A nanobody against a PqqD family peptide chaperone from Massilia

The surface covered by the binder was made of strands and helices, with aliphatic side chains across much of it and glutamates along its helical part. It belonged to an HPr-rel-A system PqqD family peptide chaperone from Massilia, and the binder was a nanobody of 115 residues. Every structure and every effect on binding described here was computed, and none was measured.

Target sequence, possibly one domain of the protein: MWQVIPGQSLAARQWDDELVVFNSLSGATHLLGLGATLLLGVLQEGPADESTLAAALHAEFALDAAEIGAQLPHMLARLAKLELIQPCPCSAV

Starting nanobody, numbered sequentially along the chain: QVQLQESGGGLVQPGGSLRLSCAASGSWEDIWSMGWYRQPPGKQREWVATILSNGRTNYADSVKGRFAISRDNAKNTVYLQMNDLKPEDTAVYYCNAYYGVGRSWGQGTQVTVSS

This is the structural model for those sequences.
């Protein structure tokens, strides 16, 4: 389970196939690919597991399960390193 | 922020056609993807089709060859042309959009394929 970091406000502007993302909480600016941006869009709606995120990547980018399995862990790790997302211990309903 | 409104749903006979529309209001230029999902009666919402701002399209296998997604940037609208409709296509159809780092959903429009 993953979630966005609480209390941040993200502003974005599209530039070709990438987005320039400004985080008002940290003051940081990031250049993100559409895949990473998709993950943020899903997680803004609430915490999600990797299967939910993988399904979204498949729908938007026609990636198969092997491509997603190879890329999704690295995309999540990068977003976490940028302090945009964090692990969620909130799997209990 | 982006608001979405679907229209064009209705009752149609098997083999018939419908065109759904999804009008976007707000920051159209921030939208980088729009698409359609559907929720059949008693089932989970499932992906149908996607169109990216660069024009690339993608379809679920169950609709490939029968459905066509397109966009009209002048009207801030995405269309789903549904041909050769089958009873299995009966569902509430939802438009979605990715814009900036967010995602929005429409309210849904009912499509019923029945003789």
């Amino acid at each position: 389970m993953w979630q966005v970091i609480p209390g941040q406000s993200l502003a974005a502007r599209q530039w070709d196939d990438e987005l320039v993302v400004f985080n008002s909480l940290s003051g940081a600016t990031h250049l993100l690919g559409l895949g990473a941006t998709l993950l943020l869009g899903v997680l803004q709606e609430g915490p999600a597991d990797e299967s939910t995120l993988a399904a979204a990547l498949h729908a938007e980018f026609a990636l198969d399960a092997a491509e997603i399995g190879a890329q999704l862990p690295h995309m999540l790790a990068r977003l976490a390193k940028l302090e945009l997302i964090q692990p969620c211990p909130c799997s209990a309903v | 922020q982006v608001q979405l409104q679907e229209s064009g749903g209705g009752l149609v006979q098997p083999g018939g056609s419908l065109r759904l529309s999804c009008a976007a209001s707000g920051s159209w230029e921030d939208i980088w993807s729009m698409g359609w999902y559907r929720q059949p009666p008693g089932k989970q919402r499932e992906w149908v089709a996607t169109i990216l701002s660069n024009g690339r399209t993608n379809y679920a296998d169950s609709v490939k060859g029968r459905f066509a997604i397109s966009r009209d940037n002048a009207k801030n609208t995405v269309y789903l042309q549904m041909n050769d409709l089958k009873p299995e296509d009966t569902a509430v159809y939802y438009c979605n959009a990715y814009y900036g780092v967010g995602r929005s959903w429409g309210q849904g429009t009912q499509v019923t394929v029945s003789s």

The target's strands contributed L10, A12, R13, Q14, L19 and V21 to this surface. Its helices contributed the stretch from L34 to E45 and the stretch from H58 to F61, with A62 in the following loop. Each trial edited the best nanobody so far, called the incumbent, and was compared with it.

Trial 1. The edit V101->Q in CDR3 was predicted to be strongly unfavorable for binding. The valine had rested against the target's L10, V21, T37 and L40, while its backbone made hydrogen bonds to G41 and Q44. The variant could not be placed reliably, so its contacts were unknown. A polar amide was probably a poor substitute in such nonpolar surroundings, and the valine stayed.

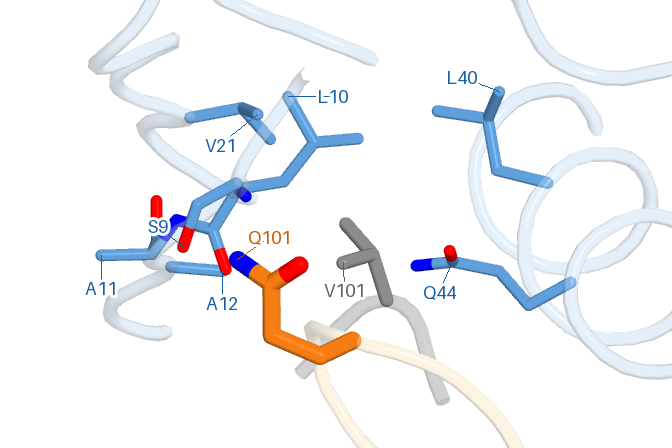
V101->Q overlaid on the incumbent's pose near target L10, V21, L40 and Q44, with the old side chain gray, the new one orange and target residues blue. Here and below, any dashes link polar atoms that lie close in one sampled model; the discussion ignores those that don't recur across predictions.

Trial 2. With I31->V and W32->E in CDR1, the mutant looked like a long step backward in the prediction. I31 had no consistent contact with the target, whereas W32 lay against its L19, L34, T37 and L38. No dependable pose emerged, and both edits were dropped. Putting a carboxylate on a leucine-rich patch was the likelier cause, although the edits were not tested apart.

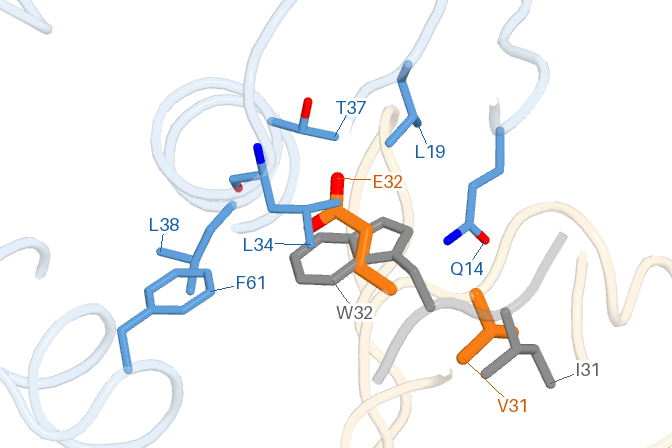
W32->E and I31->V overlaid on the incumbent's pose near target L19, L34, T37 and L38.

Trial 3. Y98->N in CDR3 left the nanobody an about equally good binder, as modelled. The tyrosine had leaned on the target's L38 and E60, and the asparagine instead formed a hydrogen bond to E60. The binder's R103 settled against G41 and V42, and its N58 traded backbone hydrogen bonds at H58 and A59 for one at E60. The gains apparently balanced the losses, and the incumbent was retained.

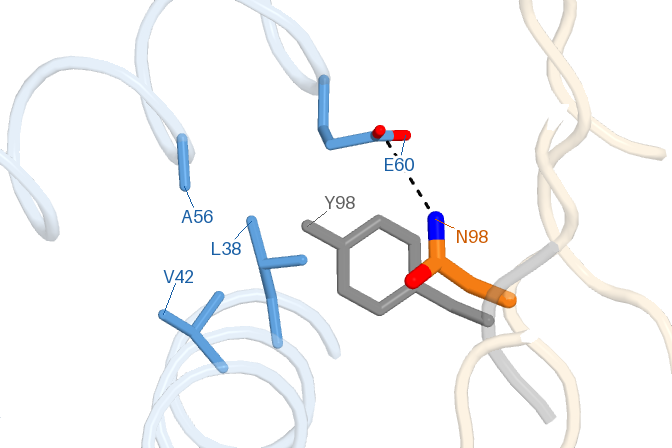
Y98->N with target L38, V42, A56 and E60.

Trial 4. When the binder carried E29->G in CDR1 and G102->S in CDR3, its predicted affinity rose. E29 had only grazed the target's Q14, and the glycine made no lasting contact. G102 had brushed G41, and the serine brushed both G41 and Q44. Such faint contacts did not explain the gain or show which edit produced it. Both edits passed into the new incumbent.

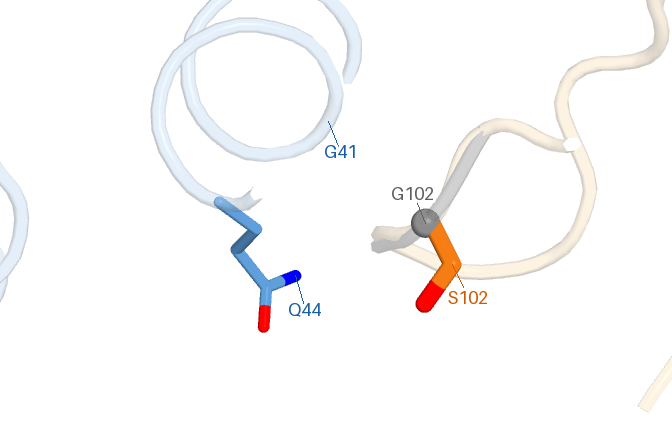
G102->S with target G41 and Q44.

Trial 5. The computed effect of G100->Y in CDR3 was unfavorable. The glycine had lightly touched the target's A12, L19 and T37. The tyrosine packed against A12, but the neighboring binder residue, V101, lost its hold on V21 and T37. The ring may have gained its own contact by displacing the loop, and it was not kept.

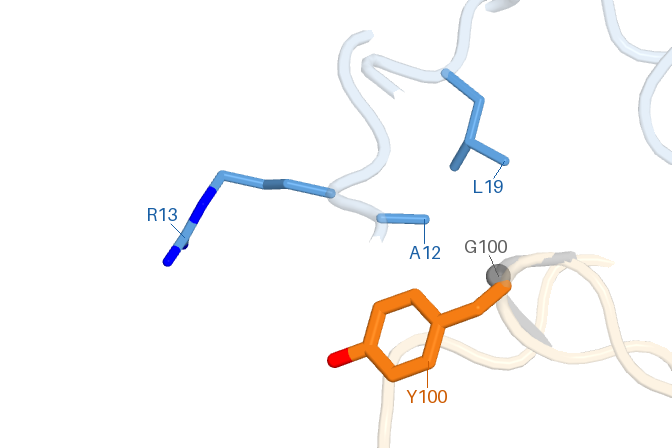
G100->Y with target A12, R13 and L19.

Trial 6. N58->E in CDR2, together with R103->K in CDR3, looked like a severe setback for modelled binding. N58 had hydrogen-bonded to the backbone of the target's H58 and A59 and rested on A62, while R103 had formed a salt bridge with E45. The variant had no trustworthy pose and was discarded. Glutamate cannot donate hydrogen bonds to backbone carbonyls as asparagine can, and lysine has less reach than arginine, so either edit could have been responsible.

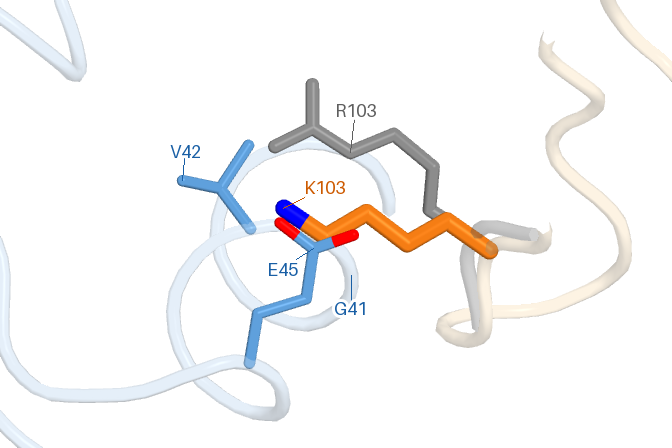
R103->K overlaid on the incumbent's pose near target G41, V42 and E45.

Trial 7. Y98->W made the nanobody a stronger binder in the prediction. Where the tyrosine had met the target's L38 and E60, the tryptophan covered L38, G41 and V42 and formed a hydrogen bond to E60. The binder's L52 also gained contact with F61, although W47 lost H58 and V101 lost L10 and V21. The indole seemed to combine broad nonpolar contact with the kind of hydrogen bond asparagine had offered. This variant became the incumbent.

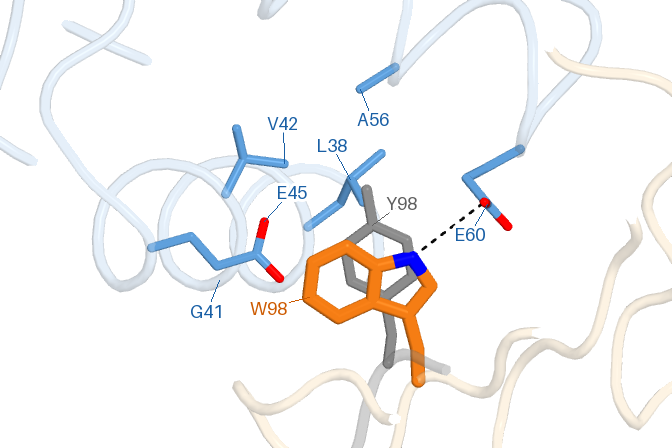
Y98->W with target L38, G41, V42 and E60.

Trial 8. With W32->E in CDR1 and R56->D in CDR2, the expected affinity fell steeply. W32 had by now been in contact with the target's Q14, L34, T37, L38 and F61, while R56 had no regular partner. The variant could not be positioned with confidence and was set aside. A second collapse involving W32->E pointed to the tryptophan, though added negative charge might also have been repelled by the target's glutamates.

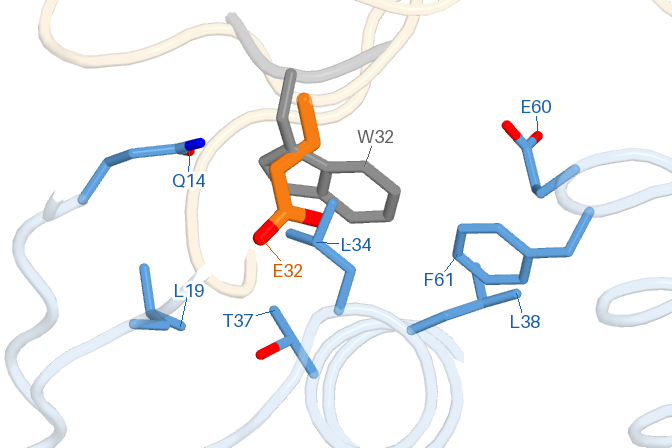
W32->E overlaid on the incumbent's pose near target L34, T37, L38 and F61.

Trial 9. D30->N in CDR1 was predicted to be neutral for binding. Aspartate and asparagine alike made only glancing contact with the target's Q14. The charge at this peripheral position seemed to matter little, and the incumbent kept its aspartate.

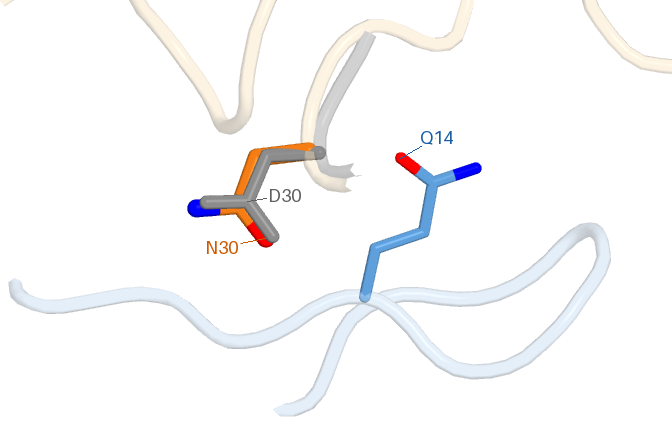
D30->N with target Q14.

Trial 10. The mutant bearing T50->N and R56->K, both in CDR2, looked like a step backward in the computation. T50 had hydrogen-bonded to the backbone of the target's A59 and rested on E60. The asparagine bonded instead to the backbone and side chain of E60, and the lysine just reached F61. The binder's N58 also switched from the H58 and A59 backbone to that of E60, and V101 lost A12. The rearranged bonds may have fitted less well, but neither edit was isolated, and neither was kept.

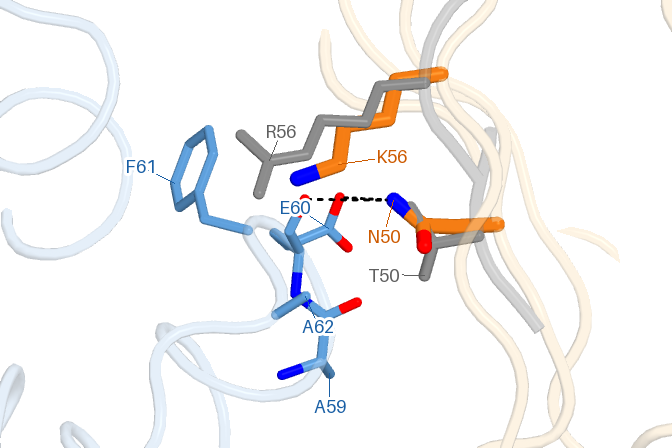
T50->N and R56->K with target A59, E60, F61 and A62.

Trial 11. T50->K and L52->V in CDR2 left a binder that was predicted to be weaker. The lysine formed a salt bridge with the target's E60 but gave up the threonine's bond to the A59 backbone. The shorter valine only skimmed L34, E60 and F61, where the leucine had packed against F61. Elsewhere, the binder's W32 gained L19 and V101 lost A12. The new charge pair apparently did not repay the losses, and the incumbent stood.

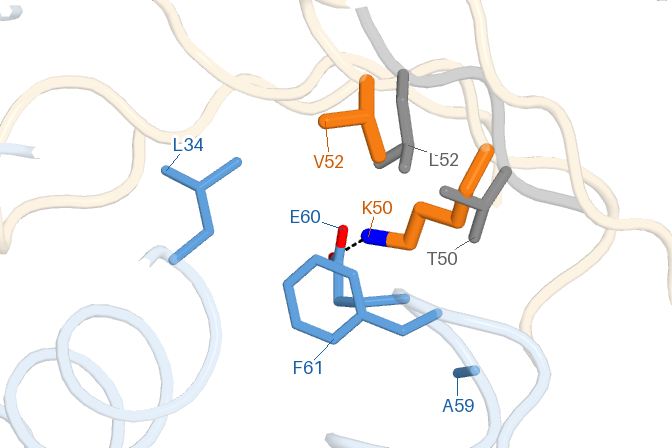
T50->K and L52->V with target L34, A59, E60 and F61.

Trial 12. Once the binder carried G100->L and V101->I in CDR3, its modelled affinity rose. The glycine had scarcely met the target's L19 and T37, whereas the leucine lay against A12, R13 and L19. The valine had contacted A12 and L40, and the isoleucine contacted L10 and A12, with a backbone hydrogen bond to Q44. The larger aliphatic pair probably covered the strands more fully. The edits shared the credit and entered the incumbent together.

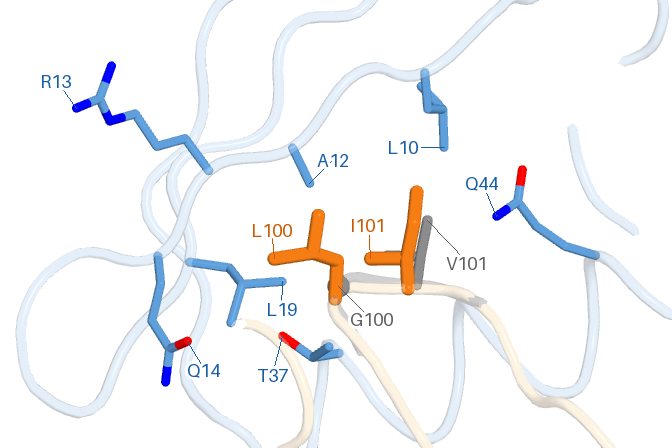
G100->L and V101->I with target L10, A12, R13, L19 and Q44.

Trial 13. The edits W32->P in CDR1 and L100->P in CDR3 were computed to be highly unfavorable. Proline at 32 kept none of the tryptophan's contacts with the target's L34, T37, L38 and F61, and proline at 100 kept L19 but lost A12 and R13. The binder's I101 gained T37, while N58 lost its bond to A59. Reduced nonpolar contact, perhaps compounded by proline's backbone constraints, was the likely cause, and the pair was rejected.

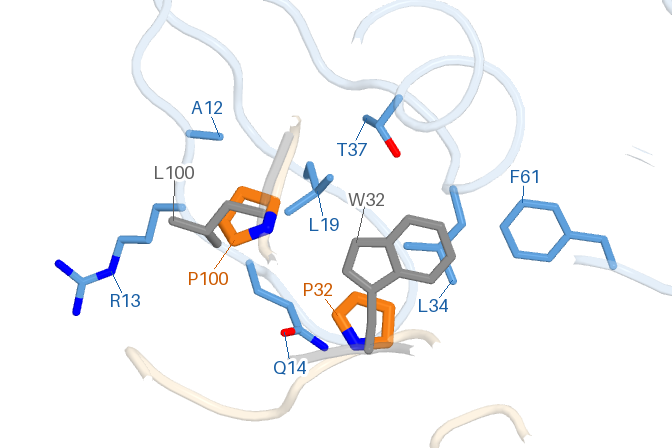
W32->P and L100->P with target A12, R13, L19, L34, T37 and F61.

Trial 14. The T50->L mutant looked far poorer in the prediction. Leucine pressed against the target's A59 and E60 but had no hydroxyl with which to bond to the A59 backbone. All three replacements at this position had lost that bond, and this one was tested alone. The site therefore appeared to suit a small hydrogen-bonding side chain, and the threonine stayed.

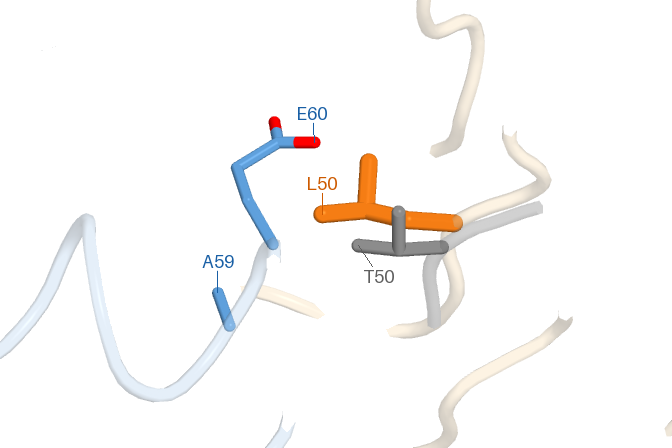
T50->L with target A59 and E60.

Trial 15. L100->Y left the nanobody a weaker binder, as computed. The tyrosine kept the leucine's contacts with the target's A12, R13 and L19 and added Q14, but the binder's I101 lost both A12 and its backbone bond to Q44. As in trial 5, a ring at 100 seemed to unseat its neighbor. The leucine was retained.

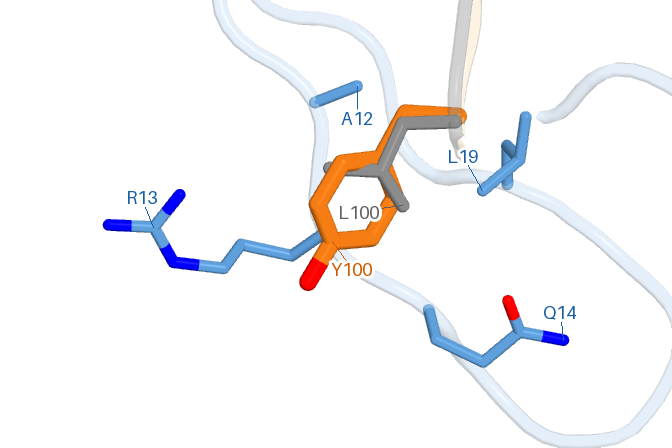
L100->Y with target A12, R13, Q14 and L19.

Trial 16. With W98->Q and R103->K in CDR3, the predicted affinity fell sharply. The tryptophan had engaged the target's L38, G41, V42 and E60, and the arginine had paired with E45. No credible pose was found, and the edits were dropped. Asparagine had been tolerated at 98, and R103->K had now featured in two collapses, which cast suspicion on the lysine without separating its effect from the loss of the indole.

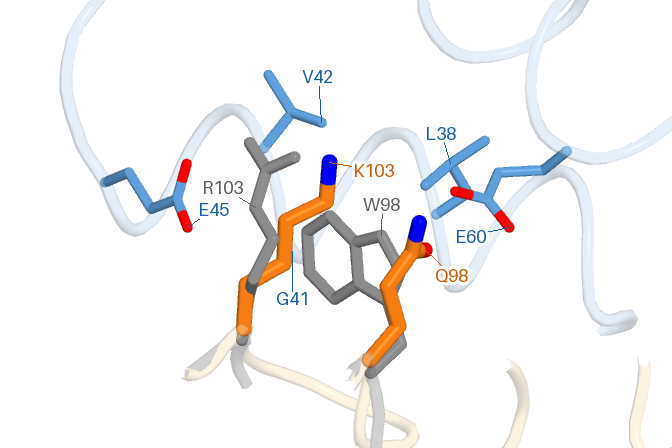
W98->Q and R103->K overlaid on the incumbent's pose near target L38, V42, E45 and E60.

The best design overall was the incumbent from trial 12, carrying E29->G, Y98->W, G100->L, V101->I and G102->S. It was predicted to bind far better than the starting nanobody, with moderate confidence in the modelled interface.

Final nanobody: QVQLQESGGGLVQPGGSLRLSCAASGSWGDIWSMGWYRQPPGKQREWVATILSNGRTNYADSVKGRFAISRDNAKNTVYLQMNDLKPEDTAVYYCNAWYLISRSWGQGTQVTVSS

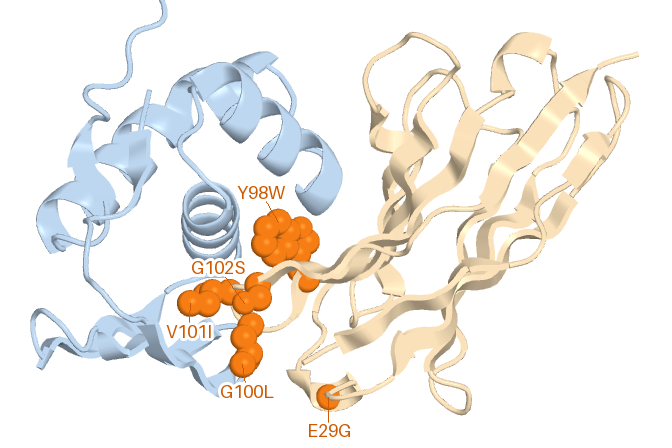
The whole final complex, with the target pale blue, the binder pale orange and the side chains that differ from the start as orange spheres.

Against this target, the predictions favored large nonpolar side chains supported by precisely placed polar ones. On the helices, they favored binder W32 over L34, T37, L38 and F61, and binder W98 over L38, G41 and V42 with a hydrogen bond to E60. On the strands, they favored the aliphatic pair L100 and I101. The preferred design also kept T50 and N58 bonded to the target's backbone, S33 bonded to E60, L52 against F61 and R103 paired with E45, although among these only T50 was edited alone.

The predictions disfavored tyrosine at binder position 100, glutamine at 101 and leucine at 50. Evidence from paired edits also argued, less firmly, against glutamate or proline at 32, asparagine or lysine at 50, and lysine at 103. They gave no reason to add a contact at the expense of a backbone hydrogen bond already in place.